Biochemist: The target is an MftR C-terminal domain-containing protein from Actinomycetes.

Target sequence: MEPWLDERRALAEDLRRIVGSRVLDPLDILFGEDDLFGVSDSERLRERLEAKSRAWADVLFGEDDQKAAYLAIRLVSALYPSDAPFDPPAGWWGTPLGRAVARRAGHPSASAVPVSVAAAMLGITRQGVHDLVRRGKLDRDPDGAIATASIHTRLSSRGNRPASSRGRS

Starting minibinder: SNDIFDDLMDAILEILLGRVDDEEIKQDFIEDWNEAKESGNIDAFLEAIKKLKEQMKEKRRRRQ

Predicted starting complex, target first:
Amino acid sequence: MEPWLDERRALAEDLRRIVGSRVLDPLDILFGEDDLFGVSDSERLRERLEAKSRAWADVLFGEDDQKAAYLAIRLVSALYPSDAPFDPPAGWWGTPLGRAVARRAGHPSASAVPVSVAAAMLGITRQGVHDLVRRGKLDRDPDGAIATASIHTRLSSRGNRPASSRGRS
Amino acid sequence: SNDIFDDLMDAILEILLGRVDDEEIKQDFIEDWNEAKESGNIDAFLEAIKKLKEQMKEKRRRRQ
């Protein structure tokens, strides 16, 4: 039983679902009643997406840190295009994609975030973030925001594991 | 970048162009497609597809 294999599988499924809903579902809705786009076309595209989603997950879990970071950033920009800085709901950071992005790239667009966002990225409480800052494990800017480079360093060096699993005795 | 989706987008384009028999509609769609690719915006891609559907629907209506 390998926990990272389960998480890699969950990430591939998350990517397939997100991309399928944003691109393929609208095609089915727009052309499903026309002769232009049949069931076999949709199935072929979904098989291609499934294979691609597995390949993306392999890169995000792979040993090439630069390739993984680059892919994480490109996925966010492609799936969540915006003129504004990337600011998803806090729950997004707990999704398979959000966890992979935080671990491999940190925050795609911000150099510092509020404590609430840092807590979501780390999967801990806001008090937990304050405790880590006090112990010198995270860096706080003069404005009170948490440096995303320090969040990324912590996630990439320690893994994103629950504290109870590490403290087992 | 757009290269992470290029394989999927190219497959969609091939399917849709293979089903369109009007050359003017094809050329309009290819132009819209190229603009969407330059923008990197999924919304622009979906708008090009919607426009194609409307042009195909209008052609079919005029054949009645």

Structural biologist: All the structures and binding effects here are inferred by computation, not observed.

Biochemist: Could you tell me whether L46Y+K50R makes this a weaker binder?

Structural biologist: Not weaker, just about equivalent in the prediction. Both positions are in the binder's third helix. L46 rests on the target's P26, and tyrosine keeps that contact while reaching L27 and hydrogen bonding to the V23 backbone. Arginine at 50, however, only grazes the target's L30, which lysine packs against. Gain and loss may cancel, and the starting design remains the parent.

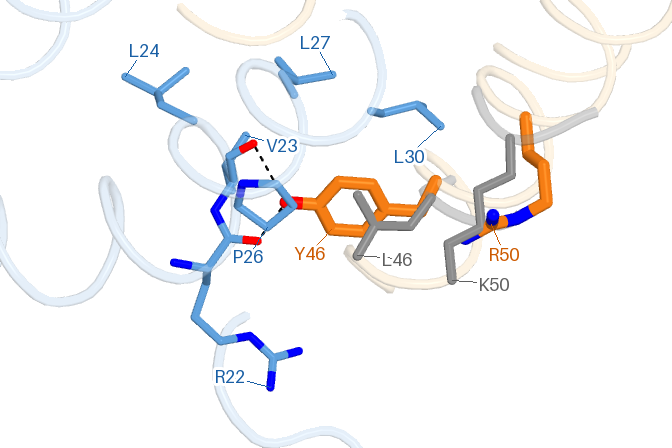
L46Y+K50R near the target's V23, P26, L27 and L30, with old side chains gray, new ones orange and target residues blue. Only one of the repeated predictions is pictured each time, with dashes for its possible hydrogen bonds; some don't hold up in repeat predictions, and the text doesn't count them.

Biochemist: Evaluate L16N: better, worse or equivalent?

Structural biologist: Far worse, as modelled. L16, in the binder's first helix, lies against the target's F31, and with asparagine no reliable bound arrangement emerges. A polar amide is plausibly costly in such a greasy spot, and asparagine also suits helices poorly.

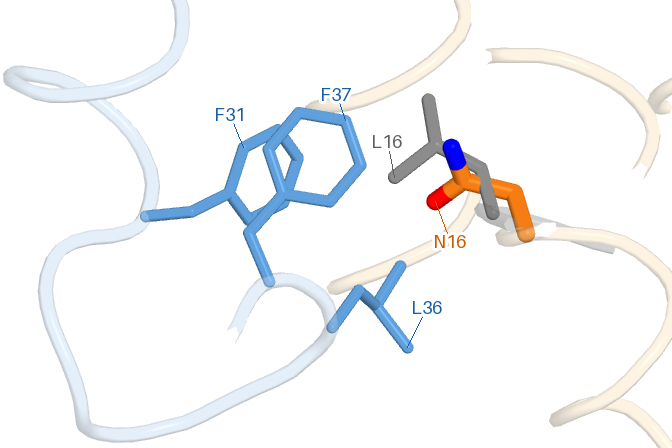
L16N beside the target's F31, L36 and F37.

Biochemist: In which direction does F5T push binding?

Structural biologist: Downward, by prediction. F5, early in the first helix, nestles among the target's W56, A78 and L79. Threonine just brushes A78, and the binder's neighboring I4 loses its hold on the target's R74. A short, partly polar side chain probably leaves this hydrophobic site underfilled.

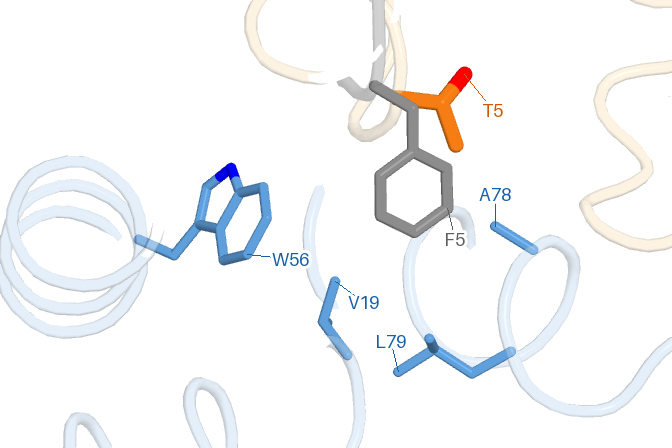
F5T among the target's V19, W56, A78 and L79.

Biochemist: If we introduced S1T+I4E+F5H+A11S, should we expect an improvement?

Structural biologist: No, expect a steep decline. I4, in the opening loop, packs against the target's L71, R74 and L75, whereas glutamate merely skims K67. Histidine at 5 lands on the target's Y70, away from the phenylalanine's site. Position 11 trades the target's R48 for a hydrogen bond to K52, and position 1 has no stable contact either way. Making two hydrophobic anchors polar may dislodge this end, though the substitutions cannot be judged separately.

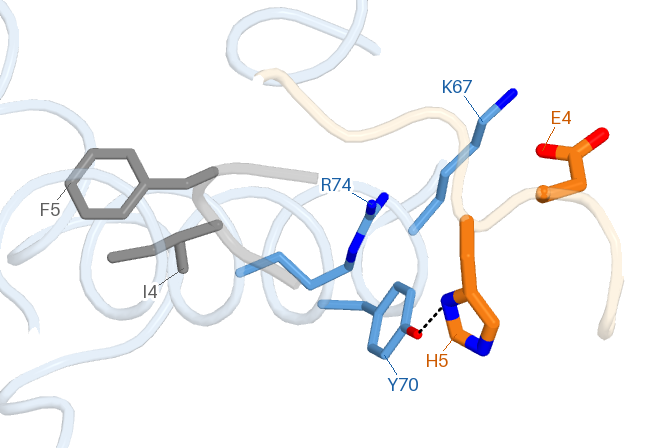
I4E+F5H near the target's K67, Y70 and R74, with the old binder laid onto the new pose.

Biochemist: Does the S1I+F5R+M9A+I42V variant lose affinity?

Structural biologist: Yes, predicted affinity falls sharply, and the binder cannot be placed with confidence. In the parent, S1 has no lasting contact and I42 only skirts the target's R22 and A78, but F5 occupies its hydrophobic site and M9 covers the target's V23. I suspect the charge at 5 and the lost bulk at 9, without being able to single out either.

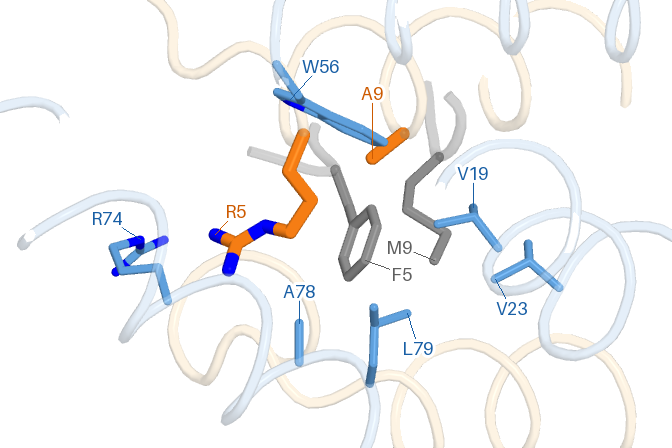
F5R+M9A near the target's V19, V23, W56, A78 and L79.

Biochemist: I was wondering whether D7M+A11N weakens the binder.

Structural biologist: Yes, it is predicted to be weaker. Both positions are in the first helix, facing basic residues. D7 forms a salt bridge with the target's K52, which uncharged methionine cannot replace. A11 sits against the target's R48, while asparagine makes only glancing contact with R48 and L45. The missing charge pair is a reasonable explanation, but either substitution could contribute.

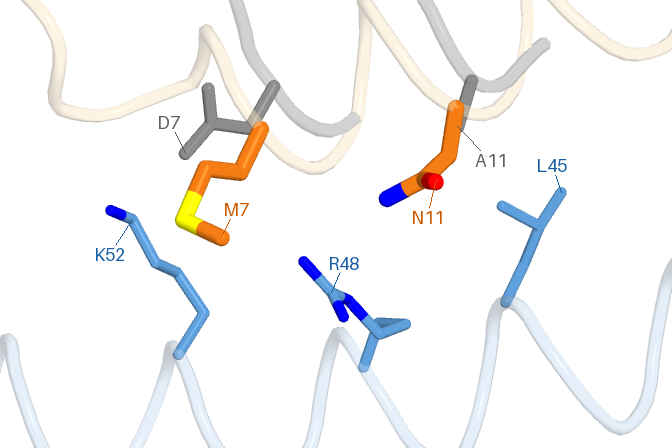
D7M+A11N facing the target's L45, R48 and K52.

Biochemist: How does L16A compare with the parent: better, worse or equivalent?

Structural biologist: Equivalent, by prediction, so the parent stays. Alanine gives up the leucine's contact with the target's F31 and scarcely reaches F37, so that packing seems dispensable. This suggests asparagine's trouble at 16 is its polarity or its effect on the helix, more than its smaller size.

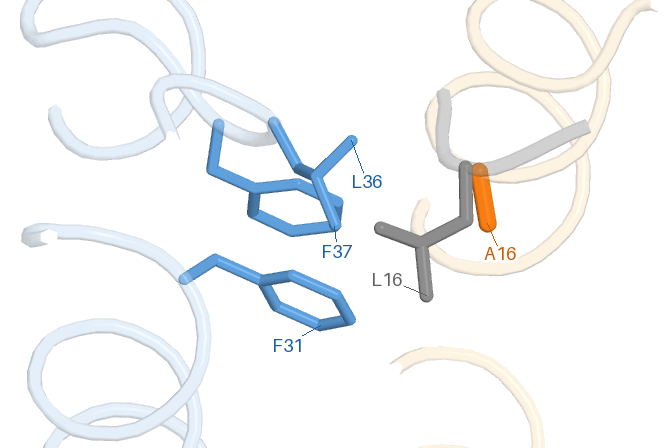
L16A beside the target's F31, L36 and F37.

Biochemist: Which way does F5Y+D7V+R19N+K53E move binding?

Structural biologist: Far downward in the prediction, with no dependable model of the complex. The parent's R19 pairs with the target's D41 and hydrogen bonds to the backbone of D35 and L36. Its K53 pairs with the target's D34 while lying across L30 and F31. This variant removes those positive charges, puts an acid where D34 could repel it, drops D7's bridging charge and adds a hydroxyl to F5. Any of these could hurt.

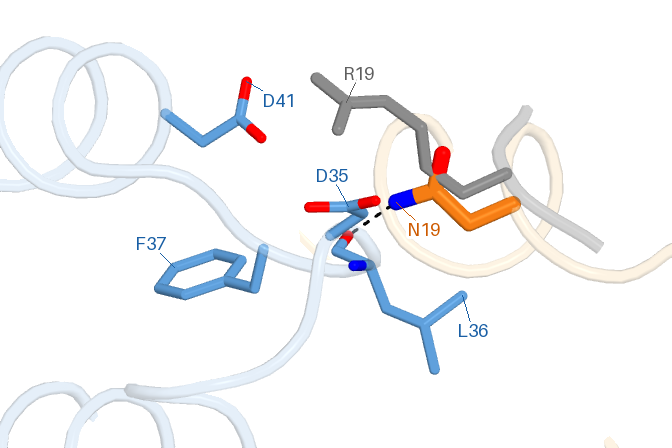
R19N near the target's D35, L36, F37 and D41.

Biochemist: Should we expect F5L to improve the binder?

Structural biologist: Yes, improvement is expected, and this variant becomes the parent. Leucine keeps the target's W56 and A78 but lets go of L79. Elsewhere, the binder's L16 and I42 pick up the target's F37 and R22, respectively, while its I15 loses F37 and its D3 loses a salt bridge to R74. That exchange does not clearly explain the gain. Leucine may simply fit better, while offering the hydrophobic bulk threonine lacks.

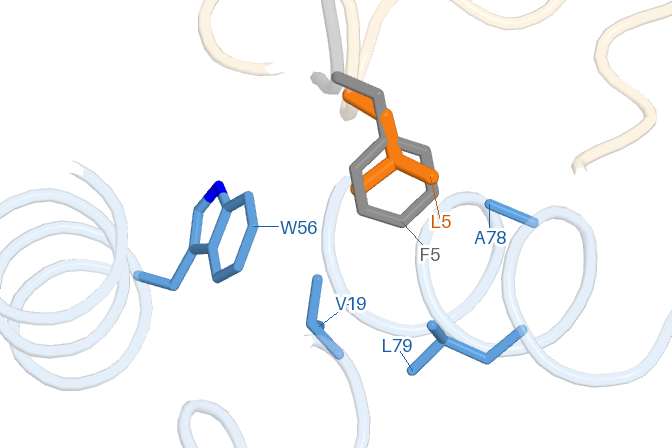
F5L among the target's V19, W56, A78 and L79.

Biochemist: Does I4P+I49L cost any affinity?

Structural biologist: No, it gains predicted affinity, and both substitutions carry forward. Proline touches the same target residues as isoleucine in the parent: W56, L71, R74 and L75. Leucine at 49, in the third helix, likewise stays on the target's L27 and F31. The binder's D3 regains its bridge to the target's R74, and its L8 now meets the target's L24. Proline may stiffen the loop and leucine may favor the helix, but their shares are unknown.

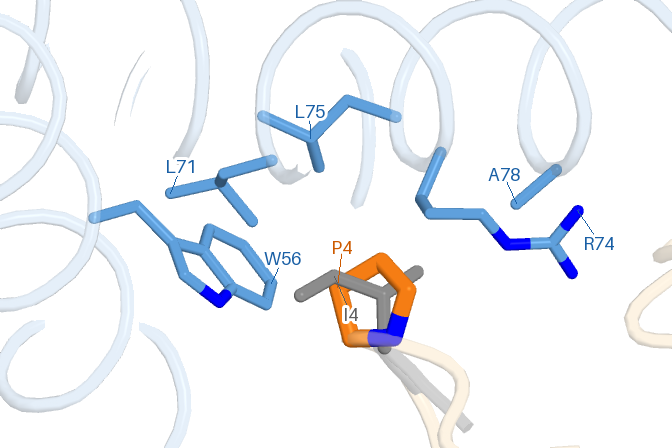
I4P against the target's W56, L71, R74 and L75.

Biochemist: Might A11D make for a weaker binder?

Structural biologist: Not weaker, just equivalent as computed, so the parent is unchanged. Aspartate keeps alanine's contact with the target's R48 and adds a salt bridge to it. Meanwhile, the binder's D7 and L8 lose packing against the target's K52 and L24. Those losses, or the cost of stripping water from the charges, may offset the new pair.

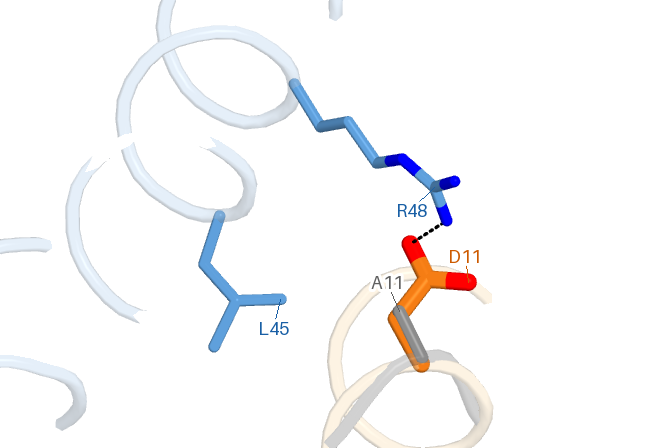
A11D beside the target's L45 and R48.

Biochemist: Is D3W better, worse or equivalent?

Structural biologist: Equivalent in the prediction, and it is not kept. This loop position exchanges its salt bridge with the target's R74 for packing against A78. Either the contacts are of similar worth or neither matters much.

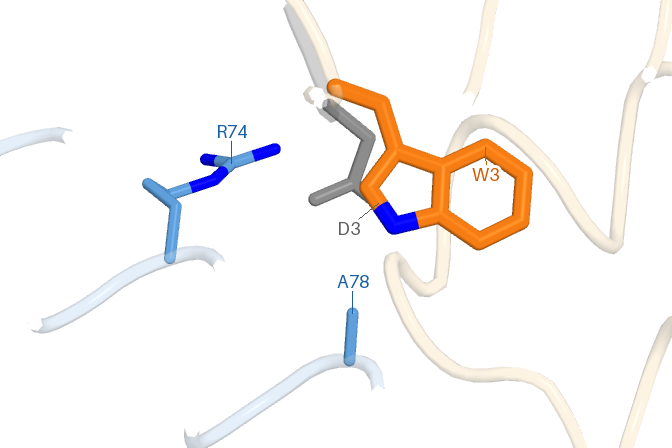
D3W near the target's R74 and A78.

Biochemist: In which direction does N41T push binding?

Structural biologist: Nowhere; predicted binding stays put, as does the parent. Position 41 lies in the loop before the third helix, and both small polar side chains lean on the target's P81, so little changes.

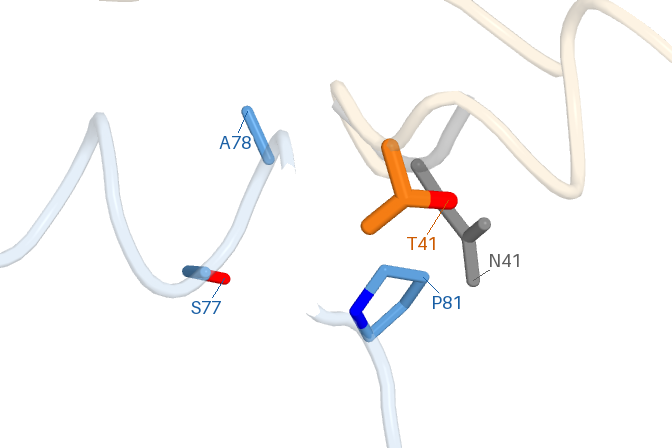
N41T near the target's S77, A78 and P81.

Biochemist: If we introduced N2D+D3E+I42V+L46M, would the binder improve?

Structural biologist: Yes, improvement is expected, and this is the new parent. Position 2 still only grazes the target's Y70, and glutamate at 3 preserves the bridge to R74. Valine at 42 gives up the target's R22 and V23, keeps L79 and P81, and forms a backbone-to-backbone hydrogen bond with A78. Methionine at 46 covers the target's V23 as well as P26, and the binder's N41 reaches A78. Perhaps the smaller valine lets the helix sit closer while methionine fills in, but the gain belongs to the set.

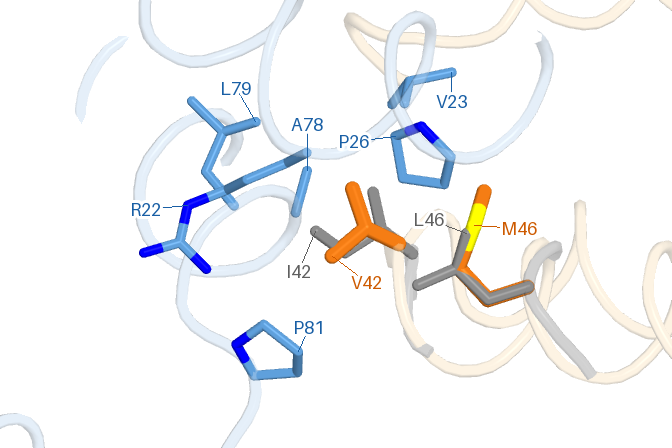
I42V+L46M against the target's V23, P26, A78, L79 and P81.

Biochemist: Does the M9Q+I12K variant lose affinity?

Structural biologist: Yes, affinity is predicted to drop. In the first helix, M9 covers the target's V23, and I12 packs against its L27 and L45. Glutamine hardly reaches V23. Lysine keeps L27 and hydrogen bonds to the V23 backbone, but abandons L45. The binder's K53 also loses its bridge to the target's D34. This nonpolar stretch probably accommodates polar groups poorly, even when one finds a partner.

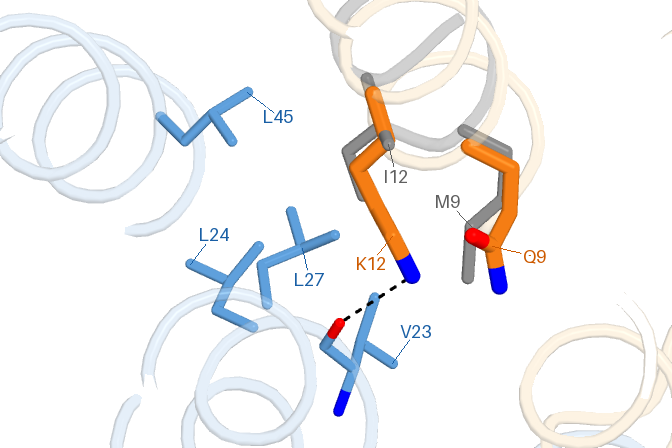
M9Q+I12K among the target's V23, L24, L27 and L45.

Biochemist: Can you tell me whether V42Y+M46D+K53L+M56Y weakens binding?

Structural biologist: Yes, the modelled binding is weaker. All are in the third helix. Tyrosine at 42 gains the target's R22 and V23 but loses L79, and tyrosine at 56, where methionine hardly engages, packs on the target's L36 and hydrogen bonds to D35. However, aspartate at 46 loses the target's V23 and most contact with P26, and leucine at 53 forfeits the D34 salt bridge and a hydrogen bond to the L30 backbone. The losses seem to outweigh the additions.

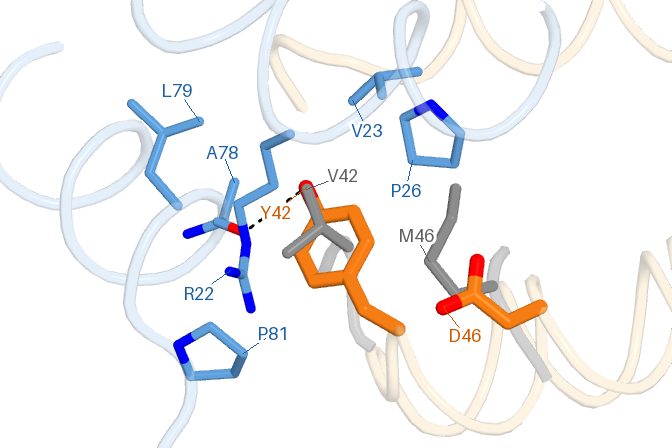
V42Y+M46D near the target's R22, V23, P26, A78 and P81.

Biochemist: Evaluate L8V+N41W+D43Y+K53M: better, worse or equivalent?

Structural biologist: Far worse, by prediction. Valine at 8 loses the leucine's contact with the target's L24. The aromatics at 41 and 43 still touch the target's P81, but 41 loses A78. Methionine at 53 retains the packing on the target's L30 and F31 without lysine's salt bridge or hydrogen bond. Every variant replacing K53 fares worse, which suggests its charge matters, although each carries other substitutions too.

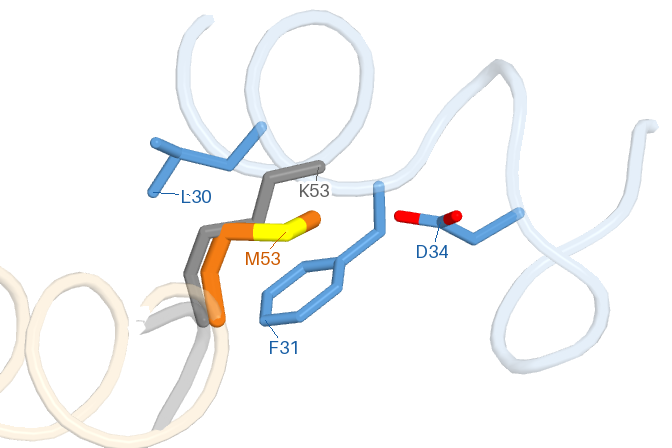
K53M beside the target's L30, F31 and D34.

Biochemist: Which way does P4D push binding?

Structural biologist: Downward, as computed. Aspartate forms a salt bridge with the target's R74 but surrenders proline's packing against W56, L71 and L75, and the binder's E3 loses its own bridge to R74. The charge pair effectively moves over by one residue at the expense of hydrophobic contact. As with the earlier glutamate, an acid seems ill suited here.

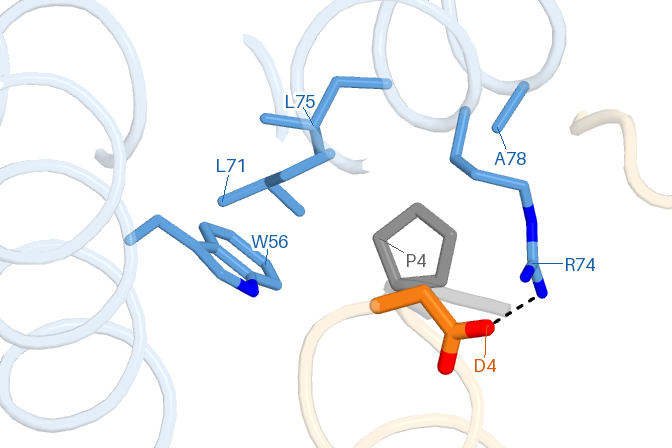
P4D among the target's W56, L71, R74 and L75.

Biochemist: Which design comes out best overall?

Structural biologist: The one carrying N2D+D3E+I4P+F5L+I42V+L46M+I49L. It is predicted to bind far better than the starting design, with a confidently modelled interface.

Final sequence: SDEPLDDLMDAILEILLGRVDDEEIKQDFIEDWNEAKESGNVDAFMEALKKLKEQMKEKRRRRQ

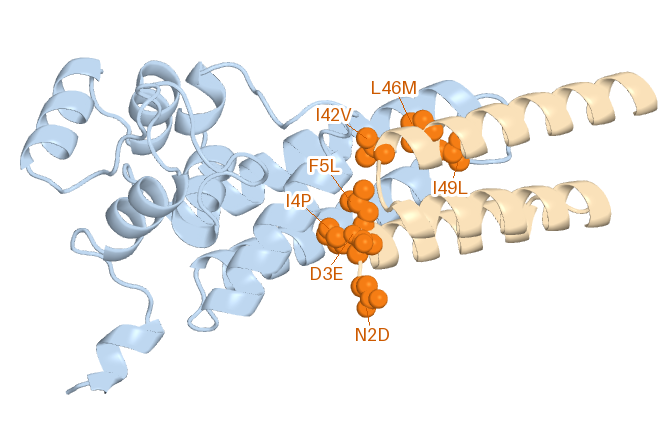
The final complex, with the target pale blue, the binder pale orange and side chains that differ from the start as orange spheres.

Biochemist: So what does this target want from a binder?

Structural biologist: The predictions favor well-fitted nonpolar side chains along the center. At the binder's N-terminal end, that means proline at 4 and leucine at 5, against the target's W56, L71, L75 and A78. Binder residues L8, M9, I12, M46 and L49 cover the target's stretch from V23 to F31, I15 meets its F37 and L45, and V42 sits by its A78 and P81.

Around that core, they favor keeping complementary charges: the binder's D7 opposite the target's K52, R19 opposite D41, and K53 and R60 opposite D34. Evidence for these pairs and much of the core comes from combined substitutions or from contacts alone.

Binder positions 3, 11 and 41 tolerate some change, and 16 accepts alanine. The predictions argue against asparagine at 16, polar or charged residues at 4 and 5, polar replacements at 9 and 12 together, and giving up hydrophobic packing to gain a salt bridge.